Engineer: The target is a MarR family transcriptional regulator from a Candidatus Woesearchaeota archaeon, possibly just one domain of it.

Target sequence: MNTSFVLKIIKLYSTDISLAFTILEISKKSRLSYNAAHRTVQALVKQGILSIKKIGPVSQVSLVKNPTSYSYLMLANADNARDNDSLVKKIEGIWERKEDKH

Starting design, a 92-residue minibinder: SLNIDIQGLTPEEQERLAQLVERVSKDYADAMRFAFKEMRRARKLAKTASGKLRRLLEKLASAAANLIKNLIEAAIRKAKRMIASGKTPSSN

Predicted complex (target, then binder):
Amino acid sequence: MNTSFVLKIIKLYSTDISLAFTILEISKKSRLSYNAAHRTVQALVKQGILSIKKIGPVSQVSLVKNPTSYSYLMLANADNARDNDSLVKKIEGIWERKEDKH
Amino acid sequence: SLNIDIQGLTPEEQERLAQLVERVSKDYADAMRFAFKEMRRARKLAKTASGKLRRLLEKLASAAANLIKNLIEAAIRKAKRMIASGKTPSSN
């Protein structure tokens, strides 16, 4: 999964975590091709970070409200794109060692 | 508001802010409490870290602070919309 695409999509929710977007809107706002946005959204849904809900003929993509999603939001707001993959791994390691055991 | 020193807030001030935001949205308040907790943890770990790890932890604390600012701004926008909606009778 492309980390840059993930962070671009997640950043769309950083101004308001209650927002919902269609995949086309995600494609336009994140400046990703439709196919890249679609594949990335599907991967994030499989991981439980995003959810898709059909409202009539339209599929709406929302942020799942949980610690993993909030962690991705924090990473999307980081200044240095090169360090984002390293930061993700560090955060995951810290959480696994400390708080996720109880 | 936008110029609030998020990292300078005491834990008591952090919780007071979350409680105010909660009156507008529980989701925003929940995310805010998580971000405050992560900010405090990152700052604590950074005190004993050095080099690249310390810089990454400081970036994490800054990212948490930025998320908190965004949540405050979102809460303010939502509060304004709630007030406007309550003051404008529907003529449908």

How does the binder sit?

Analyst: All structures and outcomes here are model predictions, untested by experiment. The binder uses its second and third helices. On helix 2, D27 lies against target K65, Y28 hydrogen-bonds to target D16 and touches I17, and A31, F34 and E38 cover target P67, Y70, M74 and W95. On helix 3, L60, A63 and A64 gather around target M74, L67 meets target L73, and N70, L71, A74 and R77 run along the target stretch from S14 to I17.

Engineer: Does mutating the binder with D27M and Y28N favour binding or disfavour it?

Analyst: The predictions disfavour it. D27 offers a negative charge beside target K65, and Y28 reaches D16 and I17. Methionine is uncharged and asparagine much shorter than tyrosine, so either could be responsible. The variant has no reliable placement on the target, and the starting design remains the running best.

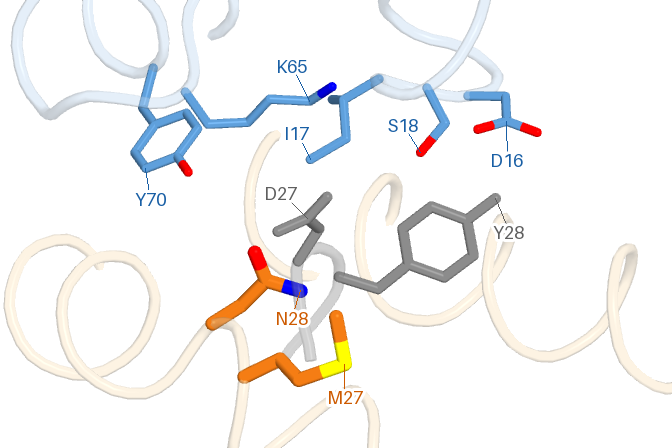
Binder Y28N and D27M near target D16, I17 and K65, with the variant laid onto the earlier pose, old side chains in gray, new ones in orange and target residues in blue. Only one of the repeated predictions is pictured each time, with dashes for its possible hydrogen bonds; a bond that most other predictions lack is treated as absent in the text.

Engineer: How does Y28K stack up against the running best?

Analyst: Behind it in predicted binding. Lysine might seem a natural partner for target D16, but again no dependable pose emerges. I infer that a flexible, charged chain cannot replace a ring that both hydrogen-bonds to D16 and rests on I17.

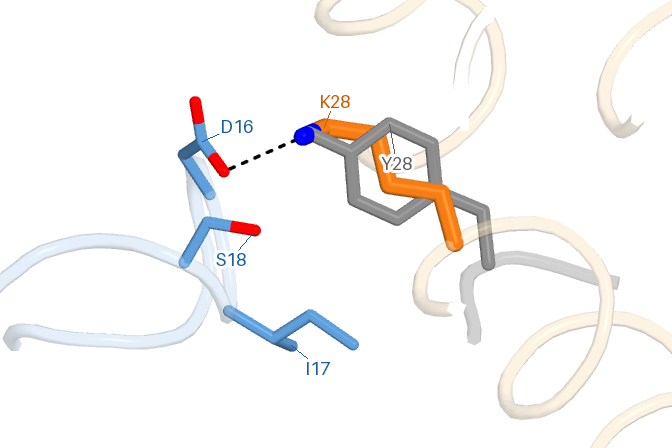
Binder Y28K near target D16, I17 and S18.

Engineer: With T10S and N66F, is binding increased, decreased or unchanged?

Analyst: Greatly increased, by prediction. Binder position 10 is in a loop and has no lasting target contact with either residue. On helix 3, N66 only grazes target N77, whereas F66 packs against it, although binder L60 loses its contact with M74. The broad ring is the likelier cause, but neither mutation appears alone. Both carry forward in the new running best.

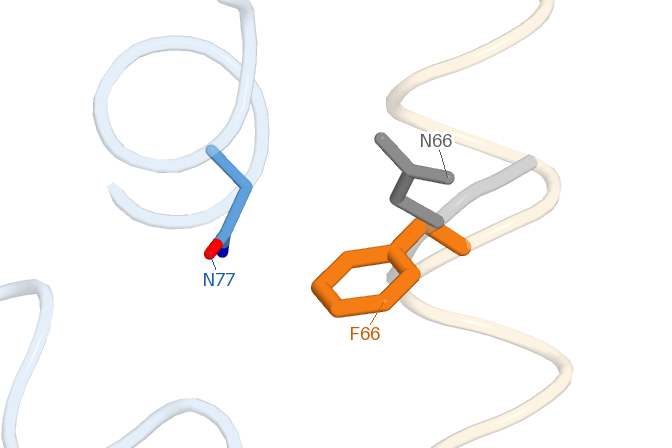
Binder N66F beside target N77.

Engineer: Are Y28H and L53V tolerated without loss of affinity?

Analyst: No, predicted affinity falls sharply. Histidine keeps the hydrogen bond to target D16 and the contact with I17, but loses the packing against D16 that tyrosine has in the running best. Position 53, on helix 3, stays clear of the target either way. The hydrogen bond alone may be insufficient, though L53V could also cost something within the binder.

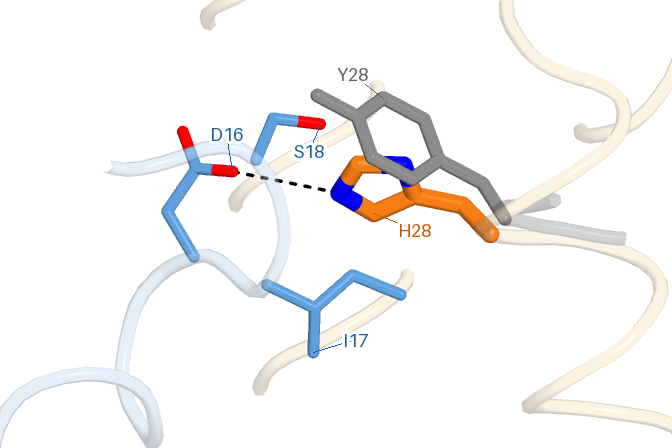
Binder Y28H near target D16, I17 and S18.

Engineer: Does L56A weaken or strengthen the binder's grip?

Analyst: It weakens the modelled grip. In the running best, L56 on helix 3 lies against target L87 and I91. Alanine holds on to neither, and the binder shifts. That hydrophobic patch seems to need a side chain long enough to reach it.

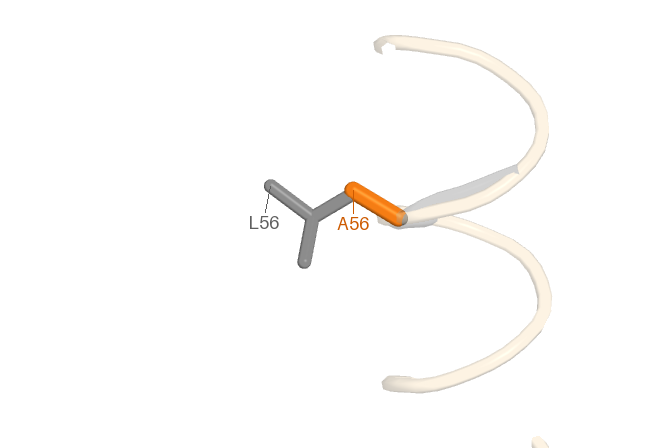
Binder L56A, with the old binder laid onto the new pose and no target residue close enough to be drawn.

Engineer: Do A31Y and L67E together favour binding?

Analyst: They strongly disfavour it in the model. Binder A31 sits against target Y70 and binder L67 against target L73, and the variant finds no trustworthy pose. Tyrosine may crowd the first site, and glutamate would put a charge on a hydrophobic surface at the second. Their effects cannot be separated here.

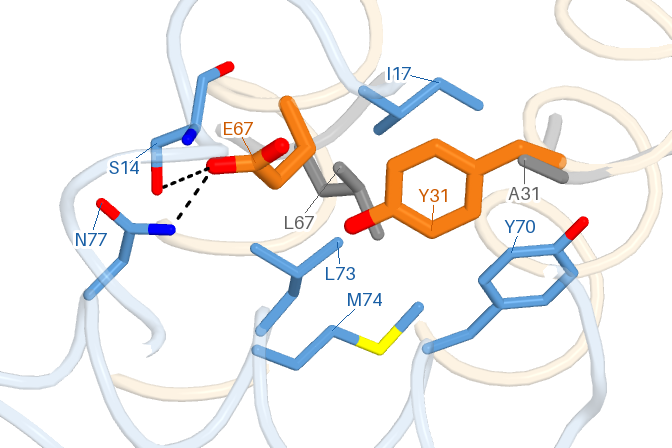
Binder L67E and A31Y near target S14, I17, Y70, L73 and M74.

Engineer: Where does F34W stand against the running best?

Analyst: Behind it, as computed. F34 on helix 2 rests on target P67 and Y70. Tryptophan keeps those contacts and adds S71 and M74, so the contacts alone don't explain the loss. Perhaps the larger ring fits less comfortably; touching more of the target need not help.

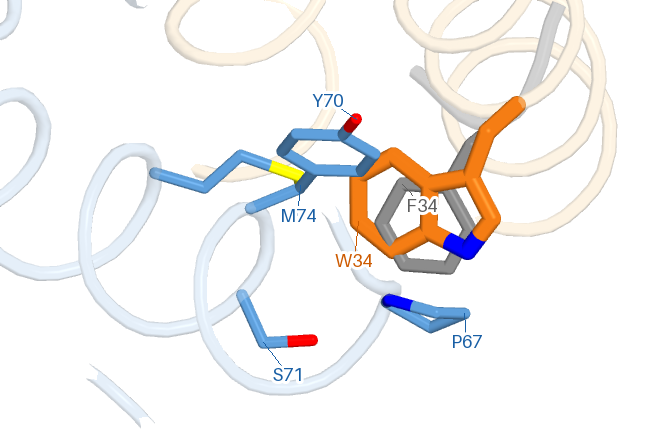
Binder F34W among target P67, Y70, S71 and M74.

Engineer: How would you classify the effect of S62D on binding?

Analyst: As a predicted increase. Neither serine nor aspartate at this helix 3 position keeps any contact with the target, so the interface offers no direct explanation. The new charge might interact with nearby basic residues of the binder, but that is conjecture. S62D joins T10S and N66F in the running best.

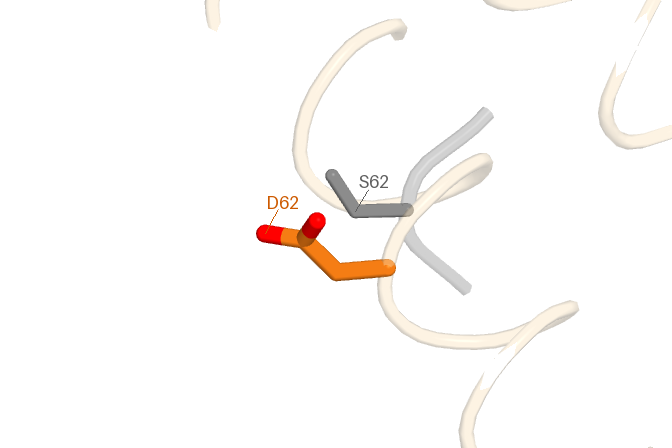
Binder S62D, with no target residue close enough to be drawn.

Engineer: Can the binder take Y28L and L60W without losing affinity?

Analyst: No, the expected loss is large. Leucine at 28 still touches target I17 but gives up both the hydrogen bond and the packing with D16. L60 lies against target L75, A78 and I91 in the running best, while tryptophan meets S71 and M74 instead, and the binder moves. Losing the polar contact and adding bulk could each contribute.

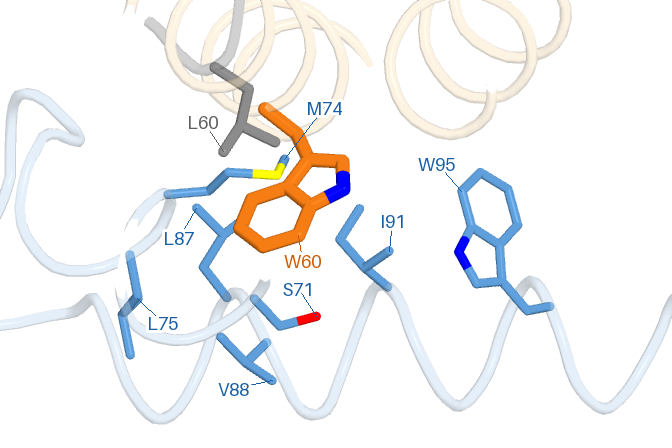
Binder L60W near target S71, M74, L75 and I91.

Engineer: Do R41L and L56A tighten or loosen the grip?

Analyst: They loosen it considerably, according to the prediction. On helix 2, R41L removes a positive charge close to target K98 while keeping that contact, which sounds helpful. But A56 only brushes target L87, where leucine packs against it, and the pose changes. L56A is already unfavourable alone, and any relief of repulsion fails to rescue it. What R41L does by itself remains unknown.

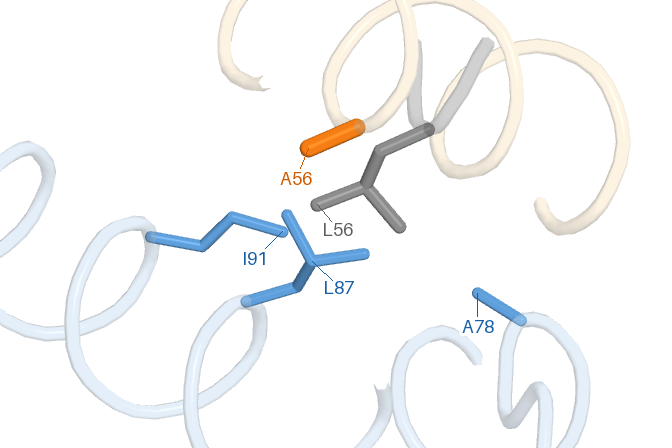
Binder L56A near target A78, L87 and I91.

Engineer: Is binding favoured or disfavoured by L60F with L67W?

Analyst: Heavily disfavoured, in the prediction. F60 trades target L75, A78 and I91 for M74. W67 keeps target L73 and spreads onto S14, I17, Y70 and M74. The binder repositions, gaining a salt bridge from D27 to target K65 and a contact from F34 to M74, while its L71 leaves I17. The larger rings may be displacing the helix, though neither is isolated.

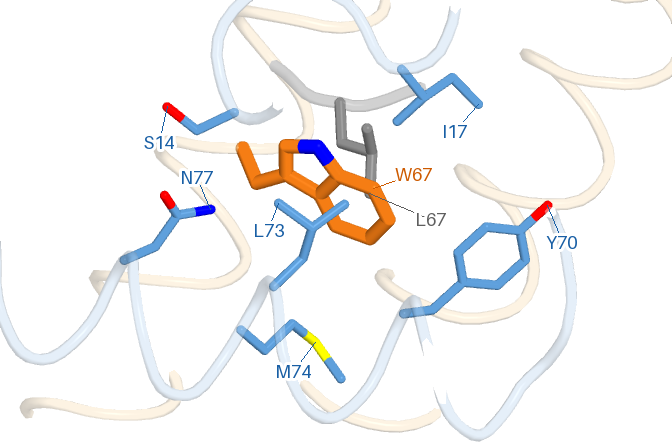
Binder L67W among target S14, I17, Y70, L73 and M74.

Engineer: How does A31K compare with the running best?

Analyst: Far behind on predicted binding. Alanine's methyl group fits against target Y70, and with lysine the model cannot settle on a complex. Together with the earlier variant containing A31Y, this suggests little room at this point on helix 2.

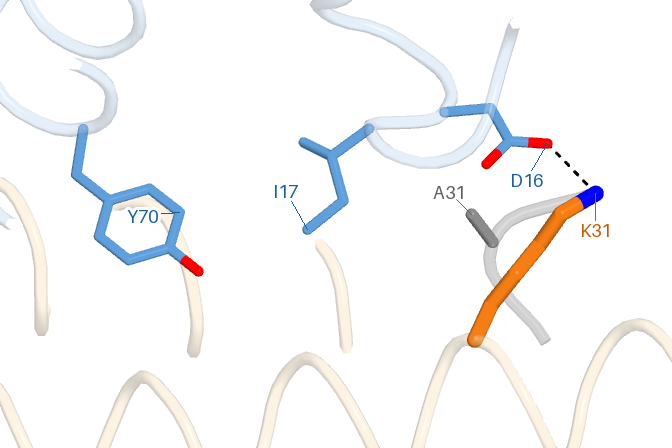
Binder A31K near target D16, I17 and Y70.

Engineer: Does D27Q leave binding increased, decreased or unchanged?

Analyst: Markedly decreased, as modelled. Glutamine still touches target K65, but the binder slides and its F34 picks up M74. Glutamine is longer and neutral, so I suspect aspartate's attraction to the lysine helps set the pose. That would also fit the variant containing D27M.

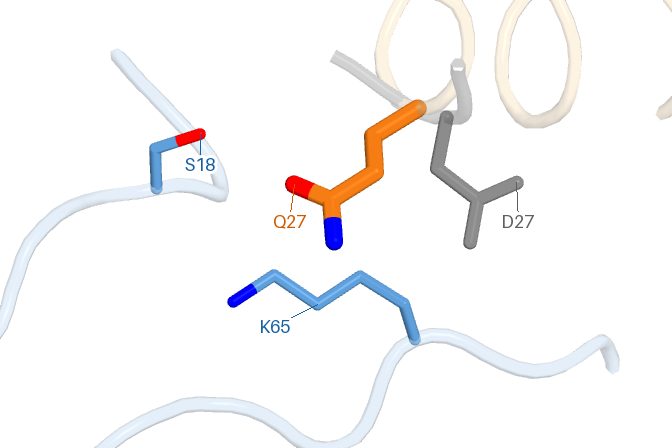
Binder D27Q near target S18 and K65.

Engineer: Is affinity preserved with F66M and L71I?

Analyst: No, computed affinity drops a long way. Methionine still meets target N77, though without a flat ring. Isoleucine, which branches closer to the backbone, loses leucine's contact with target I17. The pose moves, and binder Y28 gains a hydrogen bond to target S18. Both mutations remain hydrophobic, so shape probably matters at one or both sites.

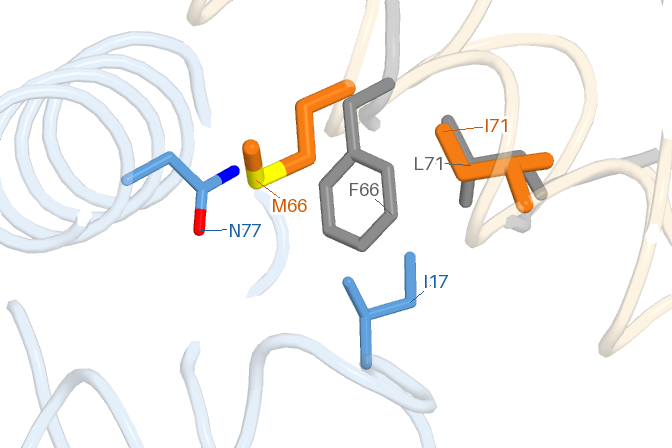
Binder F66M and L71I with target N77 and I17.

Engineer: Does A74T strengthen the grip or weaken it?

Analyst: It is predicted to weaken it. Binder A74 on helix 3 packs against target D16, whereas threonine hydrogen-bonds to the backbone of T15. Binder R77 loses its own bond to that backbone, Y28 stops packing on D16, and binder N70 stops packing on S14. Binder R41 gains packing and a backbone hydrogen bond with target I94, apparently too little to compensate. The branched side chain seems to disturb a close fit along this loop.

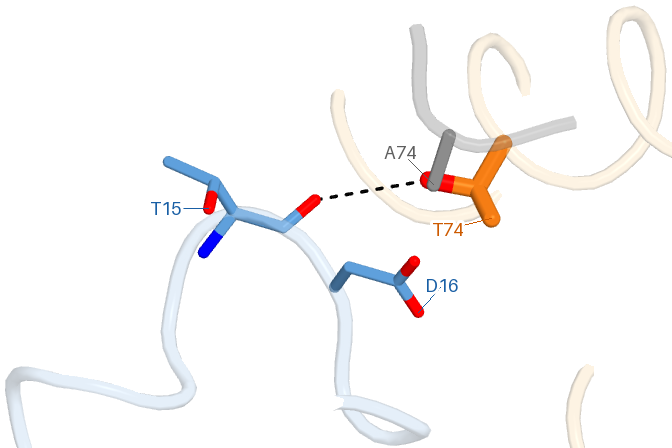
Binder A74T beside target T15 and D16.

Engineer: Does A35F favour or disfavour binding?

Analyst: It favours it, the model says. A35 on helix 2 makes no persistent target contact, but phenylalanine reaches target Y70, L73 and M74. Binder L67 also gains contacts with S14 and M74. The ring appears to fill unused space over a hydrophobic surface, and the mutation is kept.

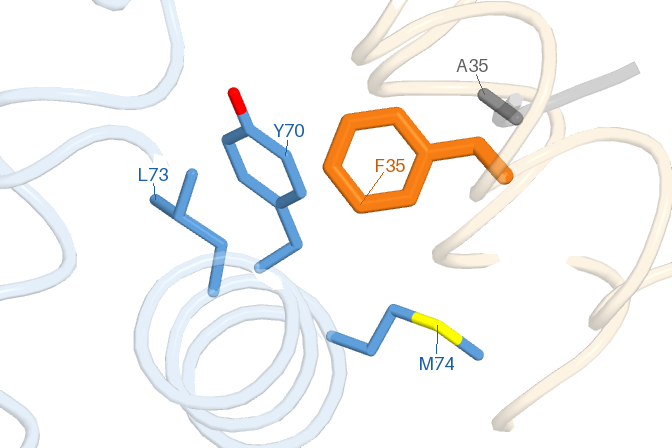
Binder A35F against target Y70, L73 and M74.

Engineer: Which design comes out best overall?

Analyst: The one carrying T10S, A35F, S62D and N66F. Its predicted binding is far better than the starting design's, and its interface is modelled with confidence.

Final sequence: SLNIDIQGLSPEEQERLAQLVERVSKDYADAMRFFFKEMRRARKLAKTASGKLRRLLEKLADAAAFLIKNLIEAAIRKAKRMIASGKTPSSN

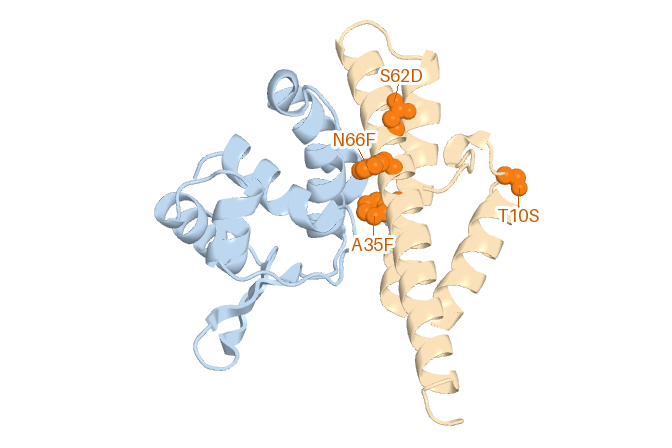
The whole final complex, with the target in pale blue, the binder in pale orange and side chains that differ from the start as orange spheres.

Engineer: What does this target want from a binder?

Analyst: The predictions favour a closely fitted hydrophobic centre over target Y70, L73 and M74. On the binder, that means phenylalanine at 34 and 35 and a small alanine at 31, with leucine at 56 reaching target L87 and I91. Leucines at 60, 67 and 71 and phenylalanine at 66, against target N77, also belong to the favoured design, though the evidence for them comes from paired mutations.

Around that centre, the predictions favour binder aspartate 27 beside target K65, tyrosine 28 on target D16 and I17, and alanine 74 against D16. Aspartate at 62 helps for no visible reason.

They argue against lysine at 28 or 31, neutralising 27, shortening 56, and enlarging residues that already fit, such as binder F34 and A74. Added bulk looks most useful where the original side chain falls short of the target.